# Tuning a nanobody against a GYD domain protein

The target is a bacterial GYD domain-containing protein.

Target sequence: MSVFFMFGKYTSRSVREISPEHTRKILEIVGDIGGKVKEMYAVMGAYDLVLVVEFPNLAQALQASVSISRELDISFSTMPALPIEEFDRLVGKS

Starting nanobody, numbered sequentially along the chain: EVQLVESGGGVVQPGRSLRLSCAASGFTLSKKAMHWVRQAPGKGLEWIGNIYAVGNTEYNPSLKSLVTISRDDSTNTLYLQMNSLRAEDTAIYYCAKQTGSGIWAGIFEYLDYWGKGTLVTVSS

A model of the two together, with the target as the first chain:
Amino acid sequence: MSVFFMFGKYTSRSVREISPEHTRKILEIVGDIGGKVKEMYAVMGAYDLVLVVEFPNLAQALQASVSISRELDISFSTMPALPIEEFDRLVGKS
Amino acid sequence: EVQLVESGGGVVQPGRSLRLSCAASGFTLSKKAMHWVRQAPGKGLEWIGNIYAVGNTEYNPSLKSLVTISRDDSTNTLYLQMNSLRAEDTAIYYCAKQTGSGIWAGIFEYLDYWGKGTLVTVSS
Repeated sequence: MSVFFMFGKYTSRSVREISPEHTRKILEIVGDIGGKVKEMYAVMGAYDLVLVVEFPNLAQALQASVSISRELDISFSTMPALPIEEFDRLVGKS
Repeated sequence: EVQLVESGGGVVQPGRSLRLSCAASGFTLSKKAMHWVRQAPGKGLEWIGNIYAVGNTEYNPSLKSLVTISRDDSTNTLYLQMNSLRAEDTAIYYCAKQTGSGIWAGIFEYLDYWGKGTLVTVSS
């Protein structure tokens, strides 16, 4: 399993659909394909939404991003991530 | 209506192999992550493994060398192949459908539909 940060931005159309049901649909799309949503936040700034998700590989992360975009009109900037402790072990000193 | 029906259980001798089937209806099996779970007598649930919607598999590390999960999309059927069966593999075996319903709290919290189970007894 790999960690992915999914940064979402609503469109003028999809912002009108913001609701608990819309949030549930996002979680359903991710979970149905095998994703594990670890954290989800509404955020301010360049993005509106951040999900921290575990997927087995890039293919599922791309599948989720495309599916949400098609169904809910939310654009995602999705990036693989490494927990900071793992990063420190790989590149840190001793 | 979502239904999952397991079959292929029964009494089997130690060292033999067995393939369980799970017939799914009410949804397209290849569009969901699907799981096998077992429960030995007097024990809790044990996750065996899953197949992701895209076809990748993941297994419980303790069972990885003994089991294989596959599916046939044309018949909407999930399979569990078990090899080199032992007495401790005696259990009720369930197939289950994954959904996303919230923040991850463990695999069993994400399994919304379960079959009735099929009993496998490993006995000489």

All structures and outcomes here are computed predictions, with no binding measurements behind them.

## 1. V54N/I103E

In the starting binder, our first template, V54 in CDR2 rests on target Q60, and I103 in CDR3 lies against target K38 and E39. The variant is predicted to bind more tightly and becomes the template.

The pose shifts: E103 forms a salt bridge with target K38 and a backbone hydrogen bond with V37, while N54 only grazes Q60. Binder K32 gains a salt bridge to target E28. Charge pairing plausibly helps, although E103 also sits near the target's acidic E54.

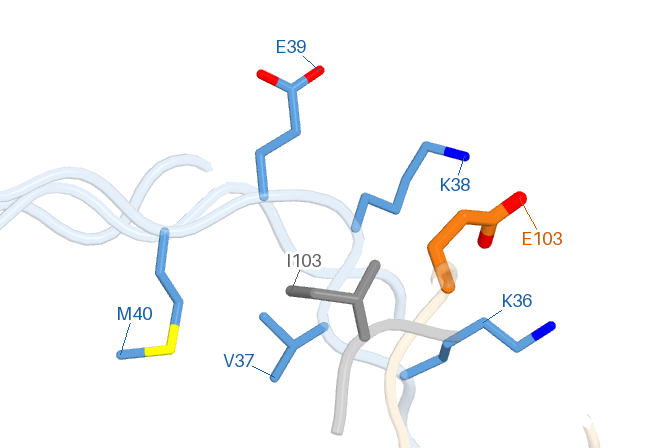
I103E beside target K36 to M40, with the old side chain gray, the new one orange and target residues blue. Dashes in these pictures mark polar contacts in a single prediction; the discussion ignores those that don't recur across predictions.

## 2. Y52L/S101M

Binder Y52 in CDR2 covers target G34, and S101 in CDR3 hydrogen-bonds to the backbone of target L27, G35 and V37. In this variant, predicted recognition of the target is far poorer, so the template stays.

No reliable pose emerges. Methionine may be too large for the serine's site, and leucine lacks tyrosine's flat ring.

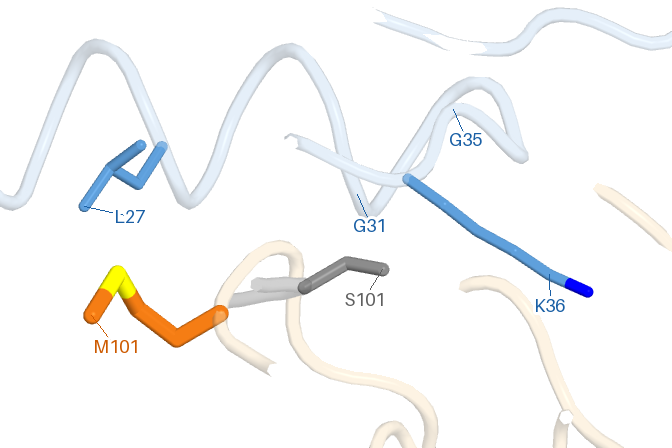
S101M with target L27, G31, G35 and K36.

## 3. A33N/S101V

The backbone of A33 in CDR1 hydrogen-bonds to target D32, while S101 links a target helix and strand. Relative to the template, the modelled association is much weaker.

The binder cannot be placed with confidence. Both substitutions enlarge small residues, which could push backbone partners apart.

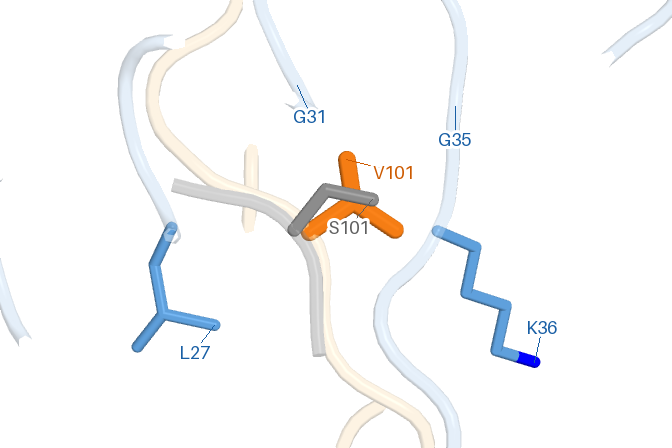
S101V near target L27, G31, G35 and K36.

## 4. E103P/W104D

In CDR3, E103 pairs with target K38 and V37, and W104 leans on target L27 and V37. Binding under E103P/W104D is predicted to be impaired.

The pose is uncertain, but proline has no backbone NH to donate, and aspartate seems ill suited to a hydrophobic patch.

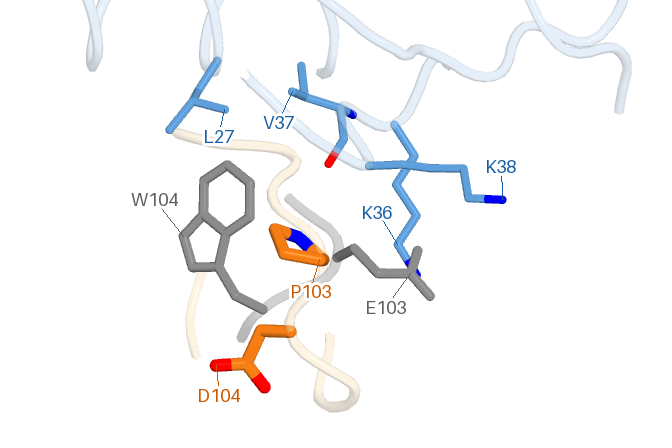
E103P/W104D with target L27, K36, V37 and K38.

## 5. N54V/G102Y

Binder N54 brushes target Q60, and G102 in CDR3 skims target L27, K36 and V37. The expectation from modelling is that this pair weakens binding.

V54 makes only light contact. Y102 settles against target L27, but binder S101 loses its backbone bond to that residue, suggesting that the ring displaces its neighbour.

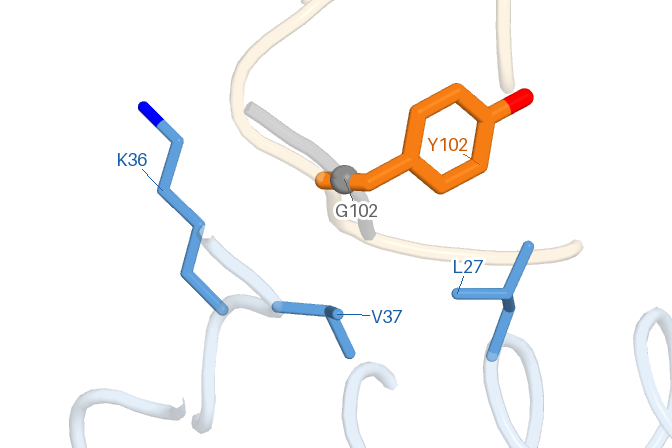
G102Y beside target L27, K36 and V37.

## 6. K32R/A53Y

K32 in CDR1 forms salt bridges with target E28 and D32, and A53 in CDR2 bonds to the D32 backbone. Computed against the template, the outcome is strongly negative for binding.

There is no dependable pose to inspect. Arginine keeps the charge, so shape or bulk at either position is the likelier problem.

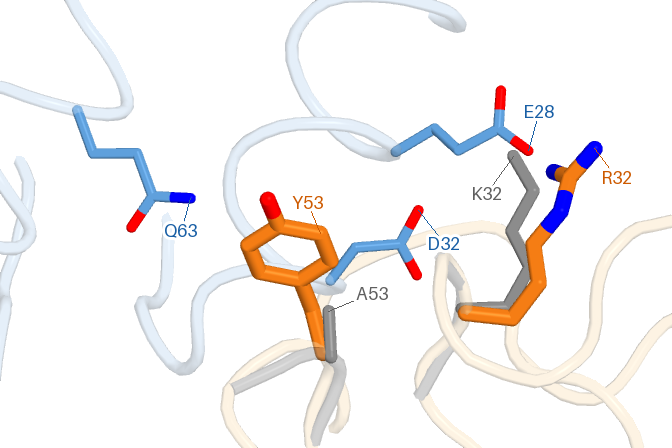
K32R/A53Y laid onto the earlier design's pose, with target E28, D32 and Q63.

## 7. A53Y/T99I

Binder A53 holds target D32 through its backbone, while T99 in CDR3 lightly meets target R24, L27 and E28. The variant is predicted to bind more loosely than the template.

Its placement is unresolved. Both variants containing Y53 fare poorly, hinting that a rigid ring fits badly there, though neither isolates it.

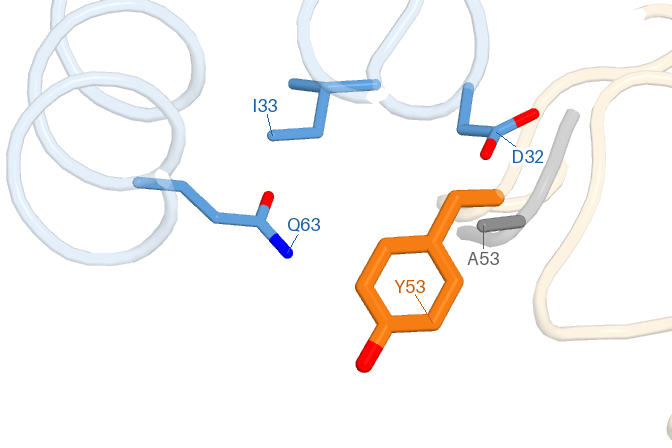
A53Y with target D32, I33 and Q63.

## 8. Q98K/G100L

In CDR3, Q98 grazes target G31 and D32, and G100 skims target L27, E28 and G31. Modelled recognition of the target is much poorer in this variant.

No convincing complex forms. Glycine may let the loop lie close along the target helix in a way leucine cannot.

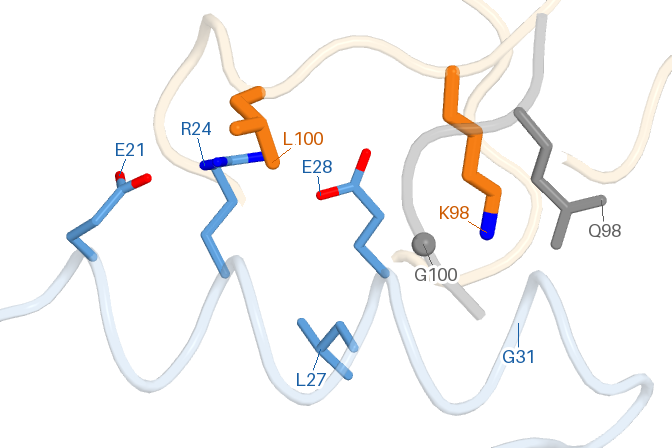
Q98K/G100L laid onto the earlier design's pose, with target E21, R24, L27, E28 and G31.

## 9. E103H/W104G

Binder E103 pairs its charge with target K38, and W104 covers target L27 and V37. Relative to the template, the substitutions weaken the predicted association.

The new contacts cannot be read reliably, but losing both an acid and a large hydrophobic ring is a reasonable explanation.

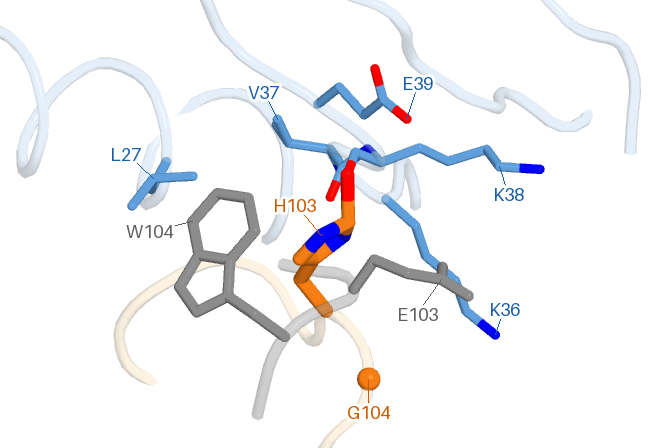
E103H/W104G with target L27 and K36 to E39.

## 10. A53R/N54L

In CDR2, A53 meets target D32 through its backbone, and N54 hardly reaches target Q60. Predicted binding is improved, and this variant becomes the template.

R53 keeps the backbone bond, adds a salt bridge to D32 and lies against target I33. L54 nestles against target Q60 and Q63. A flexible, positive arginine probably suits this acidic spot better than tyrosine, while leucine offers the glutamines more nonpolar surface.

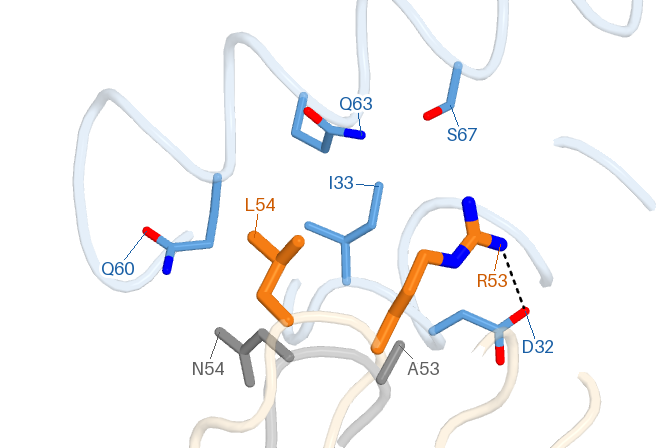
A53R/N54L with target D32, I33, Q60, Q63 and S67.

## 11. L54V/S101G

Binder L54 rests on target Q60 and Q63; S101 touches target V30 and bonds to the backbone of L27, G31 and V37. These substitutions are expected to weaken binding.

V54 trades Q60 for target I33, and G101 retains only glancing contacts. Binder R53 switches its salt bridge from target D32 to E71. New bonds elsewhere apparently fail to replace the serine's network.

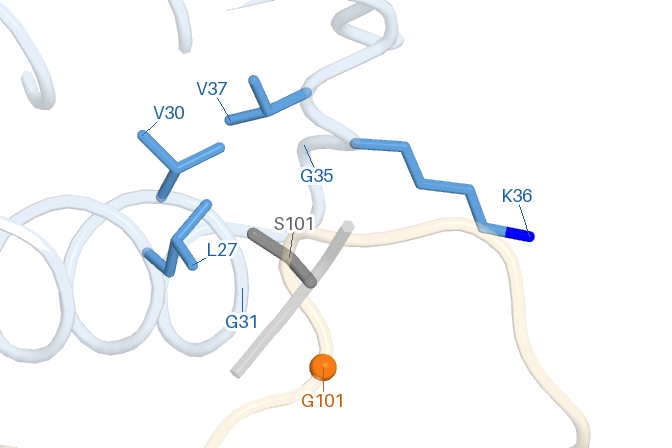
S101G among target L27, V30, G31 and G35 to V37.

## 12. Y52N/T99Q

Binder Y52 spreads over target D32, I33 and G34, while T99 brushes target R24 and E28. The computed outcome is heavily negative for binding.

Q99 gains a hydrogen bond to E28, but N52 no longer reaches D32, and binder R53 loses its salt bridge there. Loosening around D32 may outweigh the new bond.

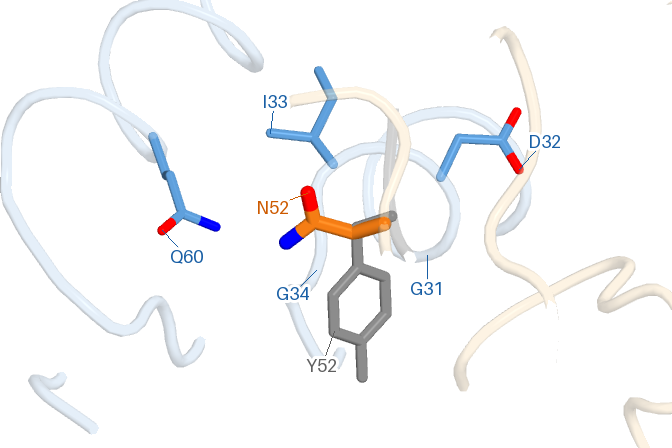
Y52N with target G31 to G34 and Q60.

## 13. Y110L/D112G

Neither Y110 nor D112, both late in CDR3, makes steady contact with the target. The variant is predicted to bind far more tightly and becomes the template.

The new residues make no steady contact either, but binder K97 gains a salt bridge to target E28. Removing D112's negative charge might free that lysine, or the loop may settle differently. The contacts alone do not explain so large a gain.

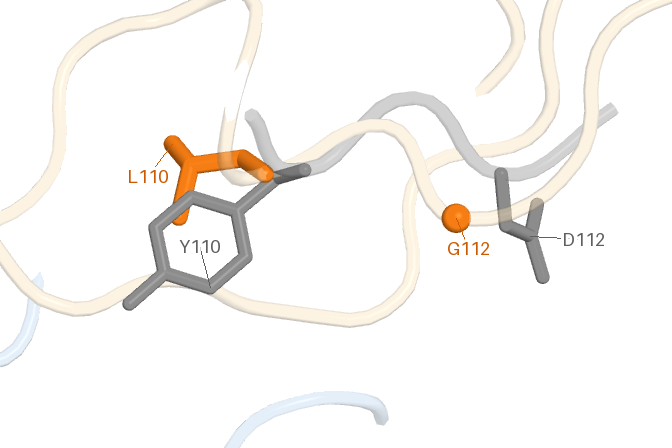
Y110L/D112G, with no target residue close enough to draw.

## 14. R53A/E103I

Binder R53 and E103 form salt bridges with target D32 and K38 respectively, and both revert here to their starting residues. Predicted recognition is far poorer.

The binder finds no trustworthy pose, consistent with at least one of these charge pairs anchoring it.

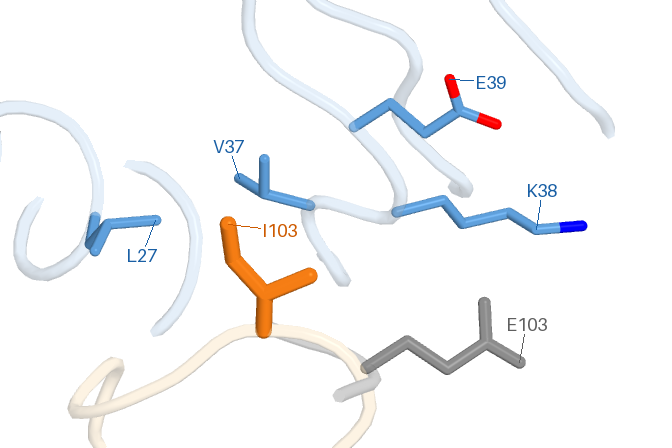
E103I beside target L27, V37, K38 and E39.

## 15. R53A/G102S

Binder R53 grips target D32, while G102 lightly touches target L27 and V37. Relative to the template, the computed association is greatly weakened.

The pose moves, and A53 and S102 make only faint contact. Binder K32 loses its salt bridge to target E28, and L54 slips off Q63. Losing arginine is a plausible cause, though serine may contribute.

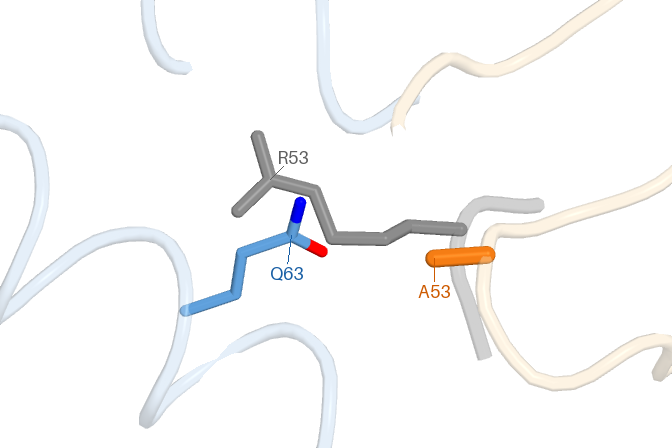
R53A near target Q63, with the old binder laid onto the new pose.

## 16. Y52W/G102D

Binder Y52 sits on target G34, and G102 lies beside target L27 and V37. Modelled binding under Y52W/G102D is impaired.

Both new residues keep those contacts, but binder W104 loses its packing against V37. An acid may be unwelcome by this hydrophobic patch, though the contacts reveal little.

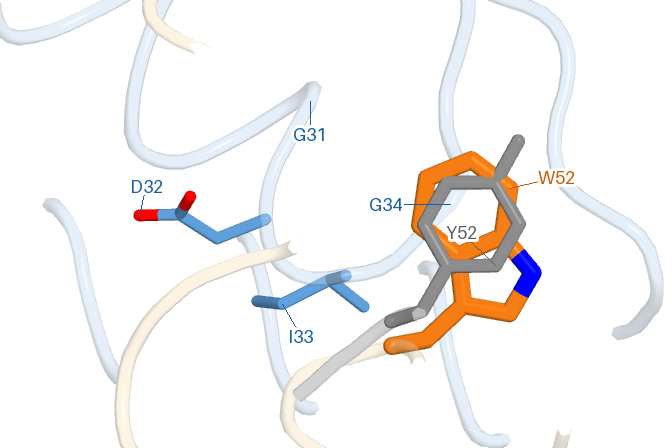
Y52W with target G31 to G34.

## 17. S101D/E103Q

Binder S101 bonds to the backbone of target L27 and V37, and E103 pairs with V37 and K38. The expectation is much weaker binding, so the template stays.

D101 touches L27 without the serine's hydrogen bonds, and neutral Q103 only grazes V37 and K38. Binder R53 and K97 lose their salt bridges too, suggesting that the disturbance spreads across the interface.

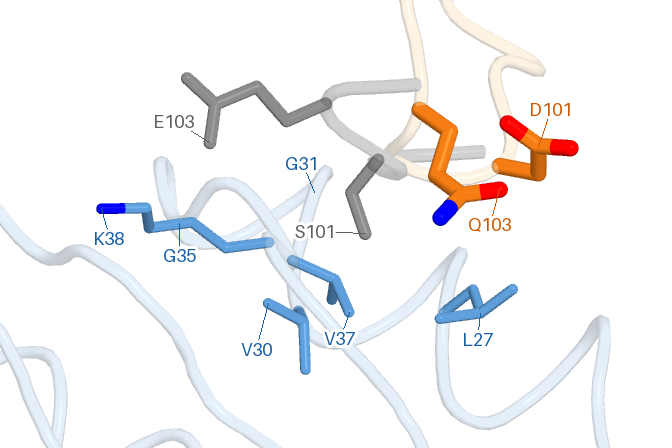
S101D/E103Q with target L27, V30, G31, G35, V37 and K38.

## What this target wants from a binder

The best design is variant 13, which carries A53R/V54L/I103E/Y110L/D112G. It has a confidently modelled interface and is predicted to bind far better than the starting nanobody.

Its sequence: EVQLVESGGGVVQPGRSLRLSCAASGFTLSKKAMHWVRQAPGKGLEWIGNIYRLGNTEYNPSLKSLVTISRDDSTNTLYLQMNSLRAEDTAIYYCAKQTGSGEWAGIFELLGYWGKGTLVTVSS

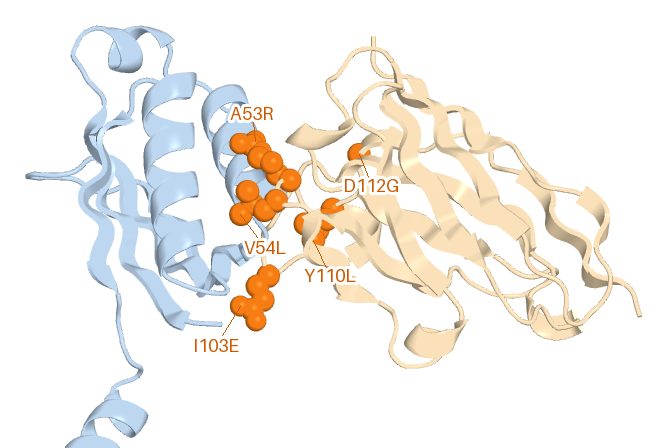
The whole final complex, with the target pale blue, the binder pale orange and side chains that differ from the start as orange spheres.

Substitutions come in pairs throughout, so individual roles are inferences. The predictions favor complementary charges: basic binder residues at 32, 53 and 97 facing the target helix's E28 and D32, and an acid at 103 facing target K38.

They also favor close backbone pairing, with binder A33 and R53 bonding to target D32, and S101 and E103 to target V37. Serine at 101 seems to balance small size with hydrogen bonding, since variants with methionine, valine, glycine or aspartate there all fare worse. Packing completes the interface: binder Y52 on target G34, L54 on Q60 and Q63, and W104 on L27, V37 and K38.

The predictions disfavor variants that enlarge binder A33, G100 or G102, put tyrosine at 53, remove the rings at 52 or 104, or give up the charges at 53 or 103. They also reward looking beyond direct contacts, as the largest predicted gain comes from changing 110 and 112 together.